Interviewer: The target is an XRE family transcriptional regulator from Thermosipho.

Target sequence: MTLRELREKKMLTQQQLAKLIGVTQRTISAYEIGQAKPSLDVAIRLAKALGVSVEDVFEAWVEGKSSQSPSE

Starting minibinder: MESLLSEILKALIKLVRMLESGELSPEEADEIMRELEDTKEKFIREIDNGDGSDEDRDKIDFIADWYEDVEKLLEEAKASS

Co-folded model of the target and the binder:
Amino acid sequence: MTLRELREKKMLTQQQLAKLIGVTQRTISAYEIGQAKPSLDVAIRLAKALGVSVEDVFEAWVEGKSSQSPSE
Amino acid sequence: MESLLSEILKALIKLVRMLESGELSPEEADEIMRELEDTKEKFIREIDNGDGSDEDRDKIDFIADWYEDVEKLLEEAKASS
């Protein structure tokens, strides 16, 4: 399950998730397409907001990177 | 292979939580990090011997980045004490 799918399962927009964890919407978009890697601290906050473990966030990021092409 | 990566990841998360709560000293965390590094190195050697994929290497690189994040936290904690 990708990071985007986890967010959508919680019915959160990118902007709503960004607000919850203290980053920008652009940063959430970058994480979802694998263009940026969340730090451990950010990953912990993502896991809490999405109701999953940090391990789930790690696997979701890896899956999203391999299943989506970066815009560039 | 995934269970080993999962164990390393869980240990790193636990270390950060215990450092932040004050349950673990930076010195105790260093000892645990050294043991995790040995485990990580064994895993990398297994992959280099031909059983790993490019995706497995990406996972190791990601975990190595988080390992460095924890090392920075430990260095900052030592400098503050």
């Amino acid at each position: 399950m990708t990071l985007r799918e986890l967010r959508e399962k919680k019915m959160l927009t990118q902007q709503q998730l960004a607000k919850l964890i203290g980053v920008t919407q652009r940063t959430i978009s970058a994480y979802e397409i694998g263009q940026a890697k969340p730090s451990l601290d950010v990953a912990i906050r993502l896991a809490k907001a999405l109701g999953v473990s940090v391990e789930d966030v790690f696997e979701a990021w890896v899956e999203g990177k391999s299943s989506q092409s970066p815009s560039e | 292979m995934e269970s080993l990566l999962s164990e390393i990841l869980k240990a790193l998360i636990k270390l950060v939580r215990m450092l932040e709560s004050g349950e673990l000293s930076p010195e105790e965390a260093d000892e645990i990090m050294r043991e995790l590094e040995d485990t990580k190195e064994k895993f990398i050697r297994e992959i280099d011997n031909g059983d790993g994929s490019d995706e497995d290497r990406d996972k190791i690189d990601f975990i190595a980045d988080w390992y460095e994040d924890v090392e920075k936290l430990l260095e900052e904690a030592k400098a503050s004490s």

Designer: Every structure and binding outcome here is computed rather than measured.

Interviewer: Could changing the binder's Phe62 to Gln and Trp66 to Ile cost it some grip?

Designer: Yes, the predicted grip loosens. In the parent, Phe62 lies against the target's Lys37, Pro38, Phe58 and Trp61. Trp66 covers target Ser39, Leu40, Ala43, Val54 and Phe58, and hydrogen-bonds to the Pro38 backbone. The variant cannot be placed reliably, so lost nonpolar contact is only an inference.

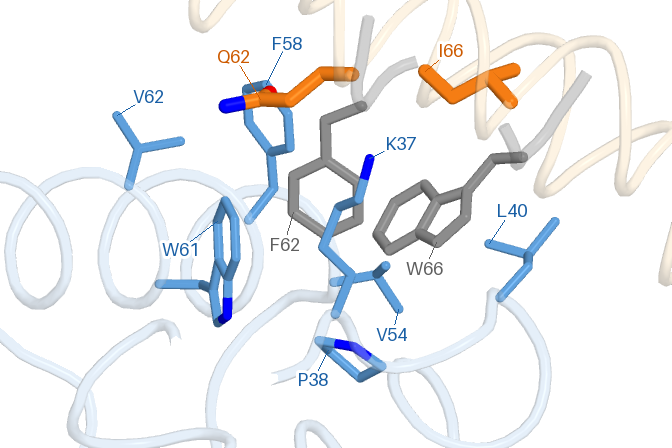
Phe62 to Gln and Trp66 to Ile, overlaid on the parent's pose near target Pro38 and Phe58, with old side chains gray, new ones orange and target residues blue. Only one of the repeated predictions is pictured each time, with dashes for its possible hydrogen bonds; only those that persist from model to model count as bonds in the text.

Interviewer: What are Phe62 to Leu and Ile63 to Lys likely to do to binding?

Designer: Diminish it, the predictions say. Ile63 touches target Phe58, and a charge may be unwelcome there. With no dependable structure, I can't assign the blame.

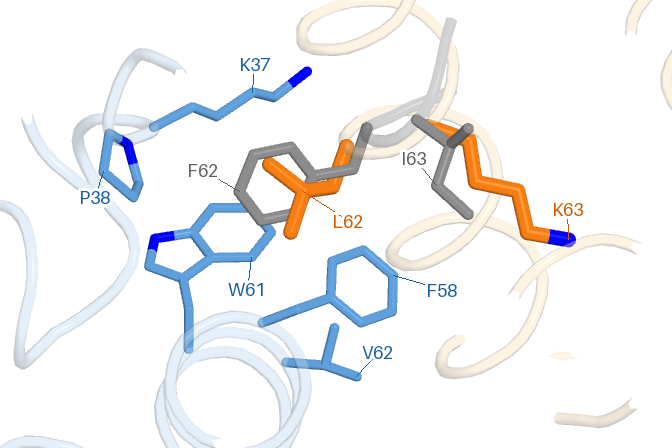
Phe62 to Leu and Ile63 to Lys, near target Phe58 and Trp61.

Interviewer: Compared with the parent, does Phe62 to Trp with Trp66 to Ile improve binding?

Designer: No, predicted binding declines, and the placement is again uncertain. A larger ring at 62 apparently cannot make up for removing the one at 66.

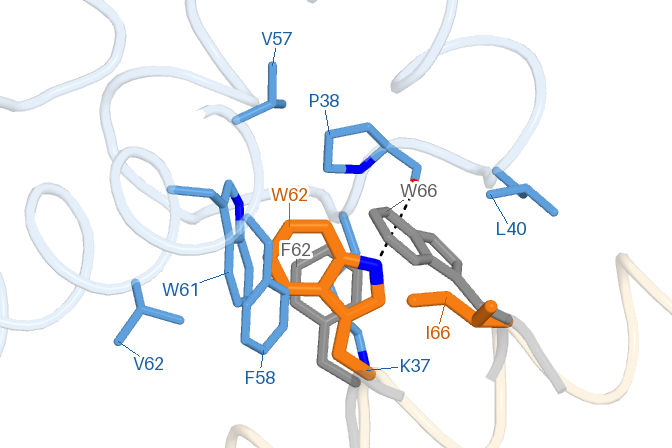
Phe62 to Trp and Trp66 to Ile, near target Pro38, Leu40 and Phe58.

Interviewer: Is the design with Glu55 to Asp and Asp58 to Glu an improvement?

Designer: No, it's predicted to be on par. Asp55 trades contact with target Val62 for a hydrogen bond to Ser66, and the longer Glu58 forms a salt bridge with target Lys65. Such polar pairs may only just repay the cost of shedding water. The starting design remains the parent.

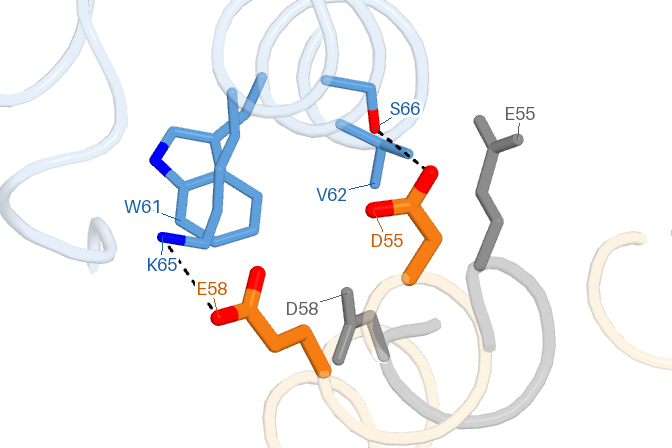
Glu55 to Asp and Asp58 to Glu, near target Val62, Lys65 and Ser66.

Interviewer: Val16 to His with Asp58 to Leu: keep or toss?

Designer: Keep; modelled binding improves, making this the parent. Val16 only grazes the target's Leu40 and Ile44, whereas histidine rests against both and reaches Asp41. Leu58 makes fuller contact with target Lys65, whose long hydrocarbon stem can suit a nonpolar neighbour. Either substitution could supply the gain.

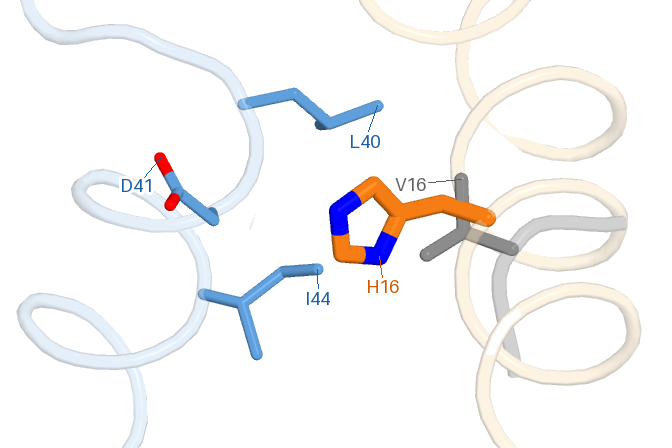
Val16 to His, beside target Leu40, Asp41 and Ile44.

Interviewer: True or false: Lys59 to Arg with Phe62 to Trp would cost some binding.

Designer: True, a loss is predicted. Arg59 adds a salt bridge to target Glu59, while Trp62 adds contact with target Val62 and a hydrogen bond to the Pro38 backbone. Those gains don't explain the result, though the bulky tryptophan may fit awkwardly.

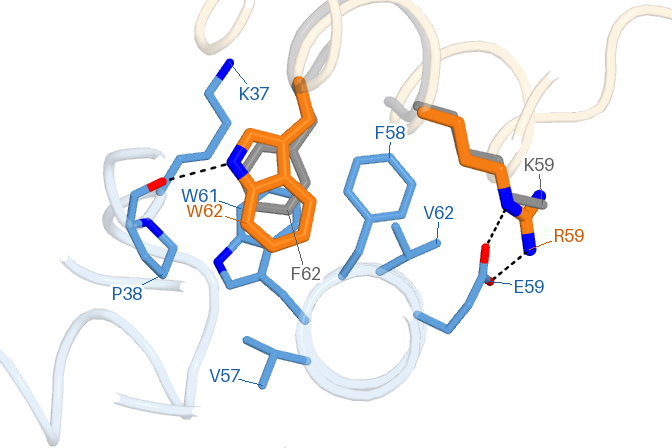
Lys59 to Arg and Phe62 to Trp, near target Pro38, Phe58 and Glu59.

Interviewer: Could Glu55 to Lys and Phe62 to Leu loosen the grip?

Designer: No, the computed grip tightens, and both carry forward. The binder's Glu55 sits near the target's Glu59, like charge against like. Lysine removes that pairing, forms a salt bridge with target Glu63 and touches Ser66. Leu62 gives up target Pro38 but retains Lys37, Phe58 and Trp61. Nearby, Leu58 now reaches target Trp61 and Val62, and Asp61 meets target Lys37. Better charge matching and a closer fit may both contribute.

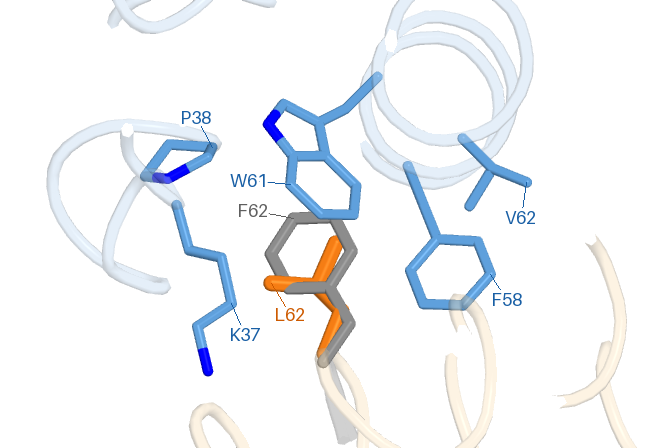
Phe62 to Leu, among target Lys37, Phe58 and Trp61.

Interviewer: What should Leu5 to Ile and Ile13 to Thr do to binding?

Designer: Likely nothing; the prediction is about level, so the parent stays. Ile5 still touches target Phe58, while position 13 switches from target Val54 to Ile44. The binder's Asp61 loses its salt bridge to target Lys37, suggesting that link is dispensable.

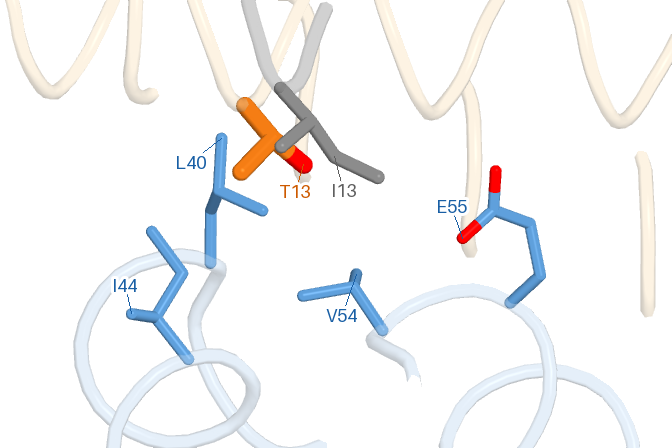
Ile13 to Thr, near target Ile44 and Val54.

Interviewer: Does the version with Ile13 to Val and Arg57 to Asn bind better than the parent?

Designer: No, predicted binding is on a par, and neither is kept. Valine is one carbon smaller but still reaches target Val54. Neither side chain at 57 engages the target consistently.

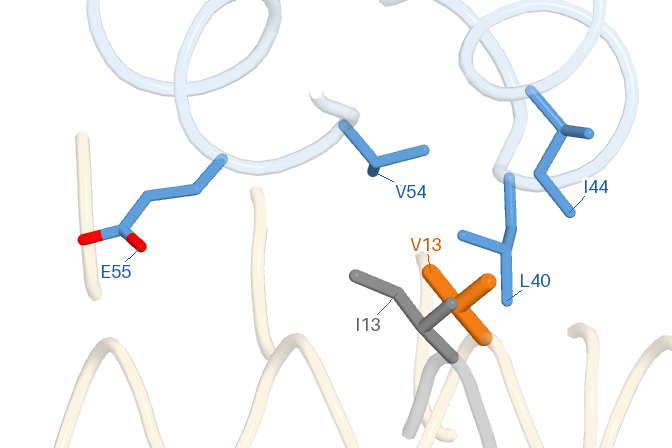
Ile13 to Val, near target Val54 and Glu55.

Interviewer: Is Glu41 to Ala with Trp66 to Ser an improvement?

Designer: No, it's a large predicted step backward. Serine retains only target Leu40 from tryptophan's broad footprint and loses the hydrogen bond to Pro38. The binder's Leu5 and Lys59 also come away from target Phe58. Position 41, on the binder's second helix, has no lasting target contact either way, so losing Trp66 is the likelier cause.

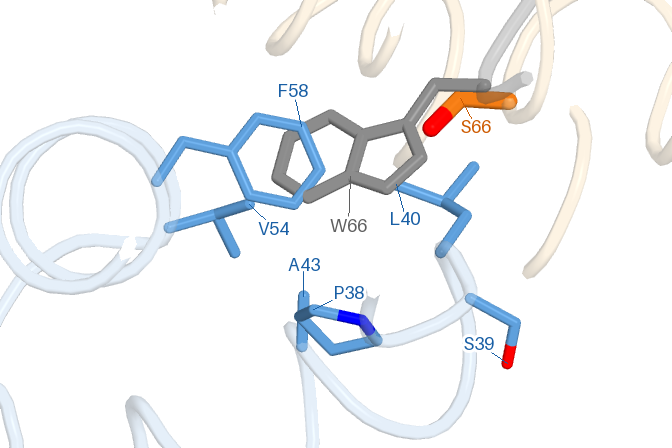
Trp66 to Ser, among target Pro38, Leu40, Ala43 and Phe58.

Interviewer: Ile13 to Val with Leu58 to Ile: keep or toss?

Designer: Either; computed binding is about the same, so the parent stands. Val13 holds on to target Val54, and Ile58 meets the same target residues as leucine: Trp61, Val62, Lys65 and Ser66. That patch seems to accept either branching pattern.

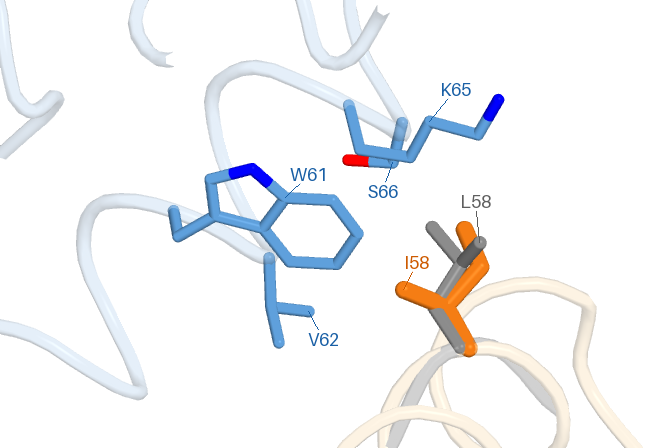
Leu58 to Ile, beside target Trp61, Val62, Lys65 and Ser66.

Interviewer: True or false: Lys10 to His with Trp66 to Tyr would cost some binding.

Designer: True, modelled binding falls. Tyrosine preserves the hydrogen bond to target Pro38 but misses Ala43 and Val54, suggesting that tryptophan's larger surface matters beyond that bond. His10 also loses a faint contact with target Glu55, and the binder's His16 and Asp61 part from target Ile44 and Lys37, respectively.

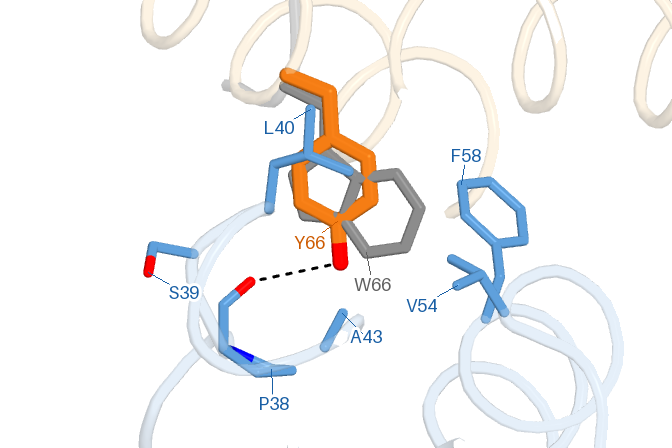
Trp66 to Tyr, near target Pro38, Ala43 and Val54.

Interviewer: Could Leu58 to Phe and Leu62 to Asp cost the binder some grip?

Designer: Yes, the predicted grip loosens sharply. The new phenylalanine finds no stable contact, and the binder's Lys55 loses its partners too. Asp62 gains a salt bridge to target Lys65 and a backbone hydrogen bond with Lys37, but puts a charge against the target's Phe58 and Trp61, where burying it is probably costly.

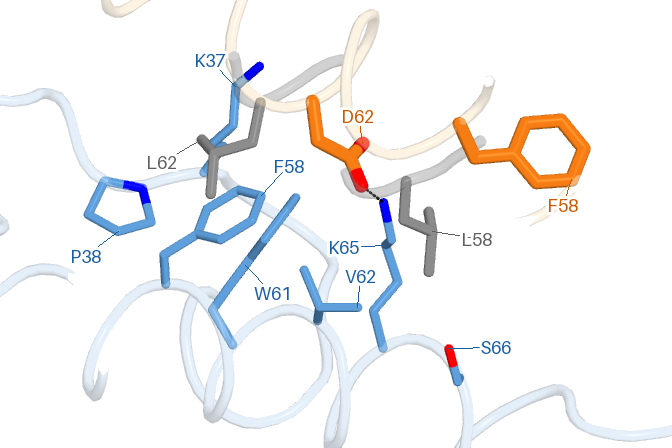
Leu58 to Phe and Leu62 to Asp, near target Phe58, Trp61 and Lys65.

Interviewer: What are Leu9 to Ala and Leu62 to Met likely to do?

Designer: Greatly diminish predicted binding. Ala9 still touches target Phe58 but no longer Glu55, and Met62 exchanges target Lys37 for Pro38. His16 also slips off target Ile44. Alanine may leave a gap, and flexible methionine may cost more to hold still, but their effects aren't separable.

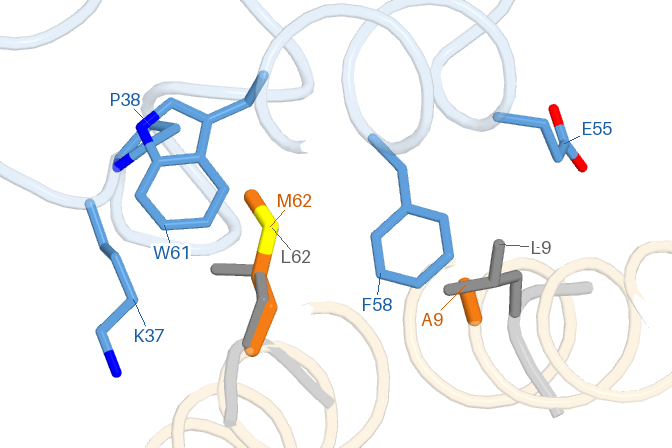
Leu9 to Ala and Leu62 to Met, near target Pro38, Glu55 and Phe58.

Interviewer: Against the parent, does Leu9 to Lys with Leu62 to Trp improve binding?

Designer: No, computed binding declines steeply. Lys9 leaves target Glu55 for a salt bridge with Glu59, and Trp62 hydrogen-bonds to the target's Pro38 backbone, but Leu5 loses target Phe58. I infer that extra charge and bulk around that ring outweigh the new polar bonds.

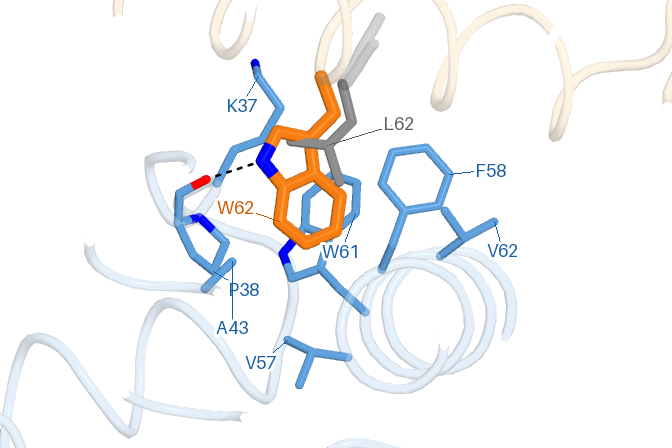
Leu62 to Trp, near target Pro38, Phe58 and Trp61.

Interviewer: Is the design with Lys59 to His and Leu62 to Ser an improvement?

Designer: No, it's predicted to be far worse. His59 keeps lysine's neighbours and hydrogen-bonds to target Glu59. Ser62, however, loses target Lys37 and Trp61, and the binder's Lys55 and Leu58 both leave target Ser66. Small, polar serine probably covers the aromatic patch poorly.

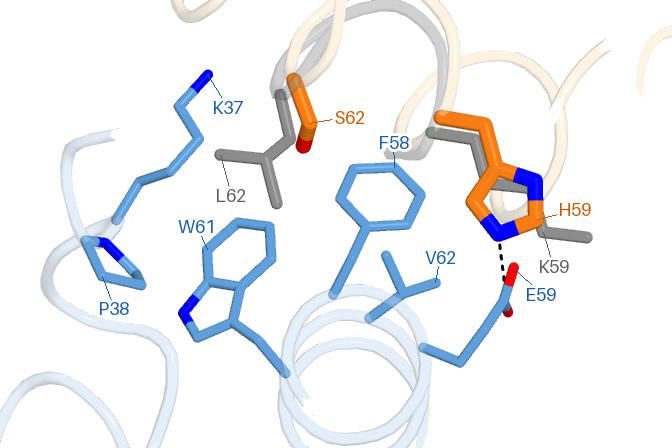
Lys59 to His and Leu62 to Ser, near target Phe58, Glu59 and Trp61.

Interviewer: True or false: Lys59 to Arg with Asp69 to Glu would cost some binding.

Designer: False; it gains predicted binding, and both are kept. Arg59 stays against target Phe58 and Val62 while forming a salt bridge with Glu59. Asp69 already hydrogen-bonds to the target's Leu40 backbone; the longer glutamate also bonds to the Asp41 backbone and touches Ser39. A target helix begins there, and exposed backbone NH groups at helix starts generally welcome a carboxylate. Arg59 also appears in the earlier losing pair with Trp62, so its own contribution is unresolved.

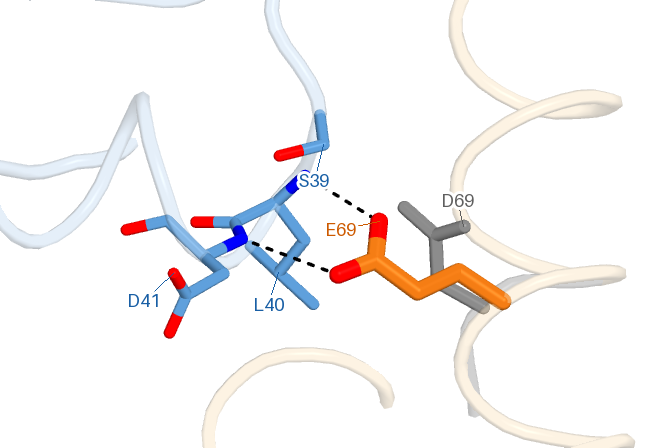
Asp69 to Glu, beside target Ser39, Leu40 and Asp41.

Interviewer: Which design comes out best overall?

Designer: That one. It carries Val16 to His, Glu55 to Lys, Asp58 to Leu, Lys59 to Arg, Phe62 to Leu and Asp69 to Glu. Its interface is modelled with confidence, and its predicted binding is far better than the starting design's.

Final sequence: MESLLSEILKALIKLHRMLESGELSPEEADEIMRELEDTKEKFIREIDNGDGSDKDRLRIDLIADWYEEVEKLLEEAKASS

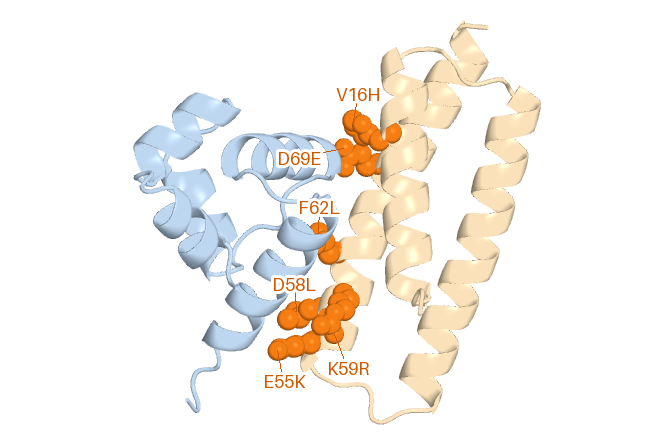
The final complex, with the target pale blue, the binder pale orange and substituted side chains as orange spheres.

Interviewer: What does this target want from a binder?

Designer: The predictions favor nonpolar cover around the target's Phe58 and Trp61. The binder's third helix supplies Trp66, Leu62, Ile63 and leucine or isoleucine at 58. Its first helix adds Leu9, with some latitude at 5 and 13, and sets His16 against target Leu40 and Ile44.

Around that core, they favor Lys55 and Arg59 facing the target's Glu63 and Glu59, and Glu69 meeting the backbone where the target helix begins. The gains all come from paired substitutions, so individual credit is uncertain.

They argue against shrinking Trp66, putting alanine or lysine at 9, or placing charge at 62 or 63. Every design with a polar residue, methionine or tryptophan at 62 fares worse, and extra polar bonds are not expected to rescue a disturbed core.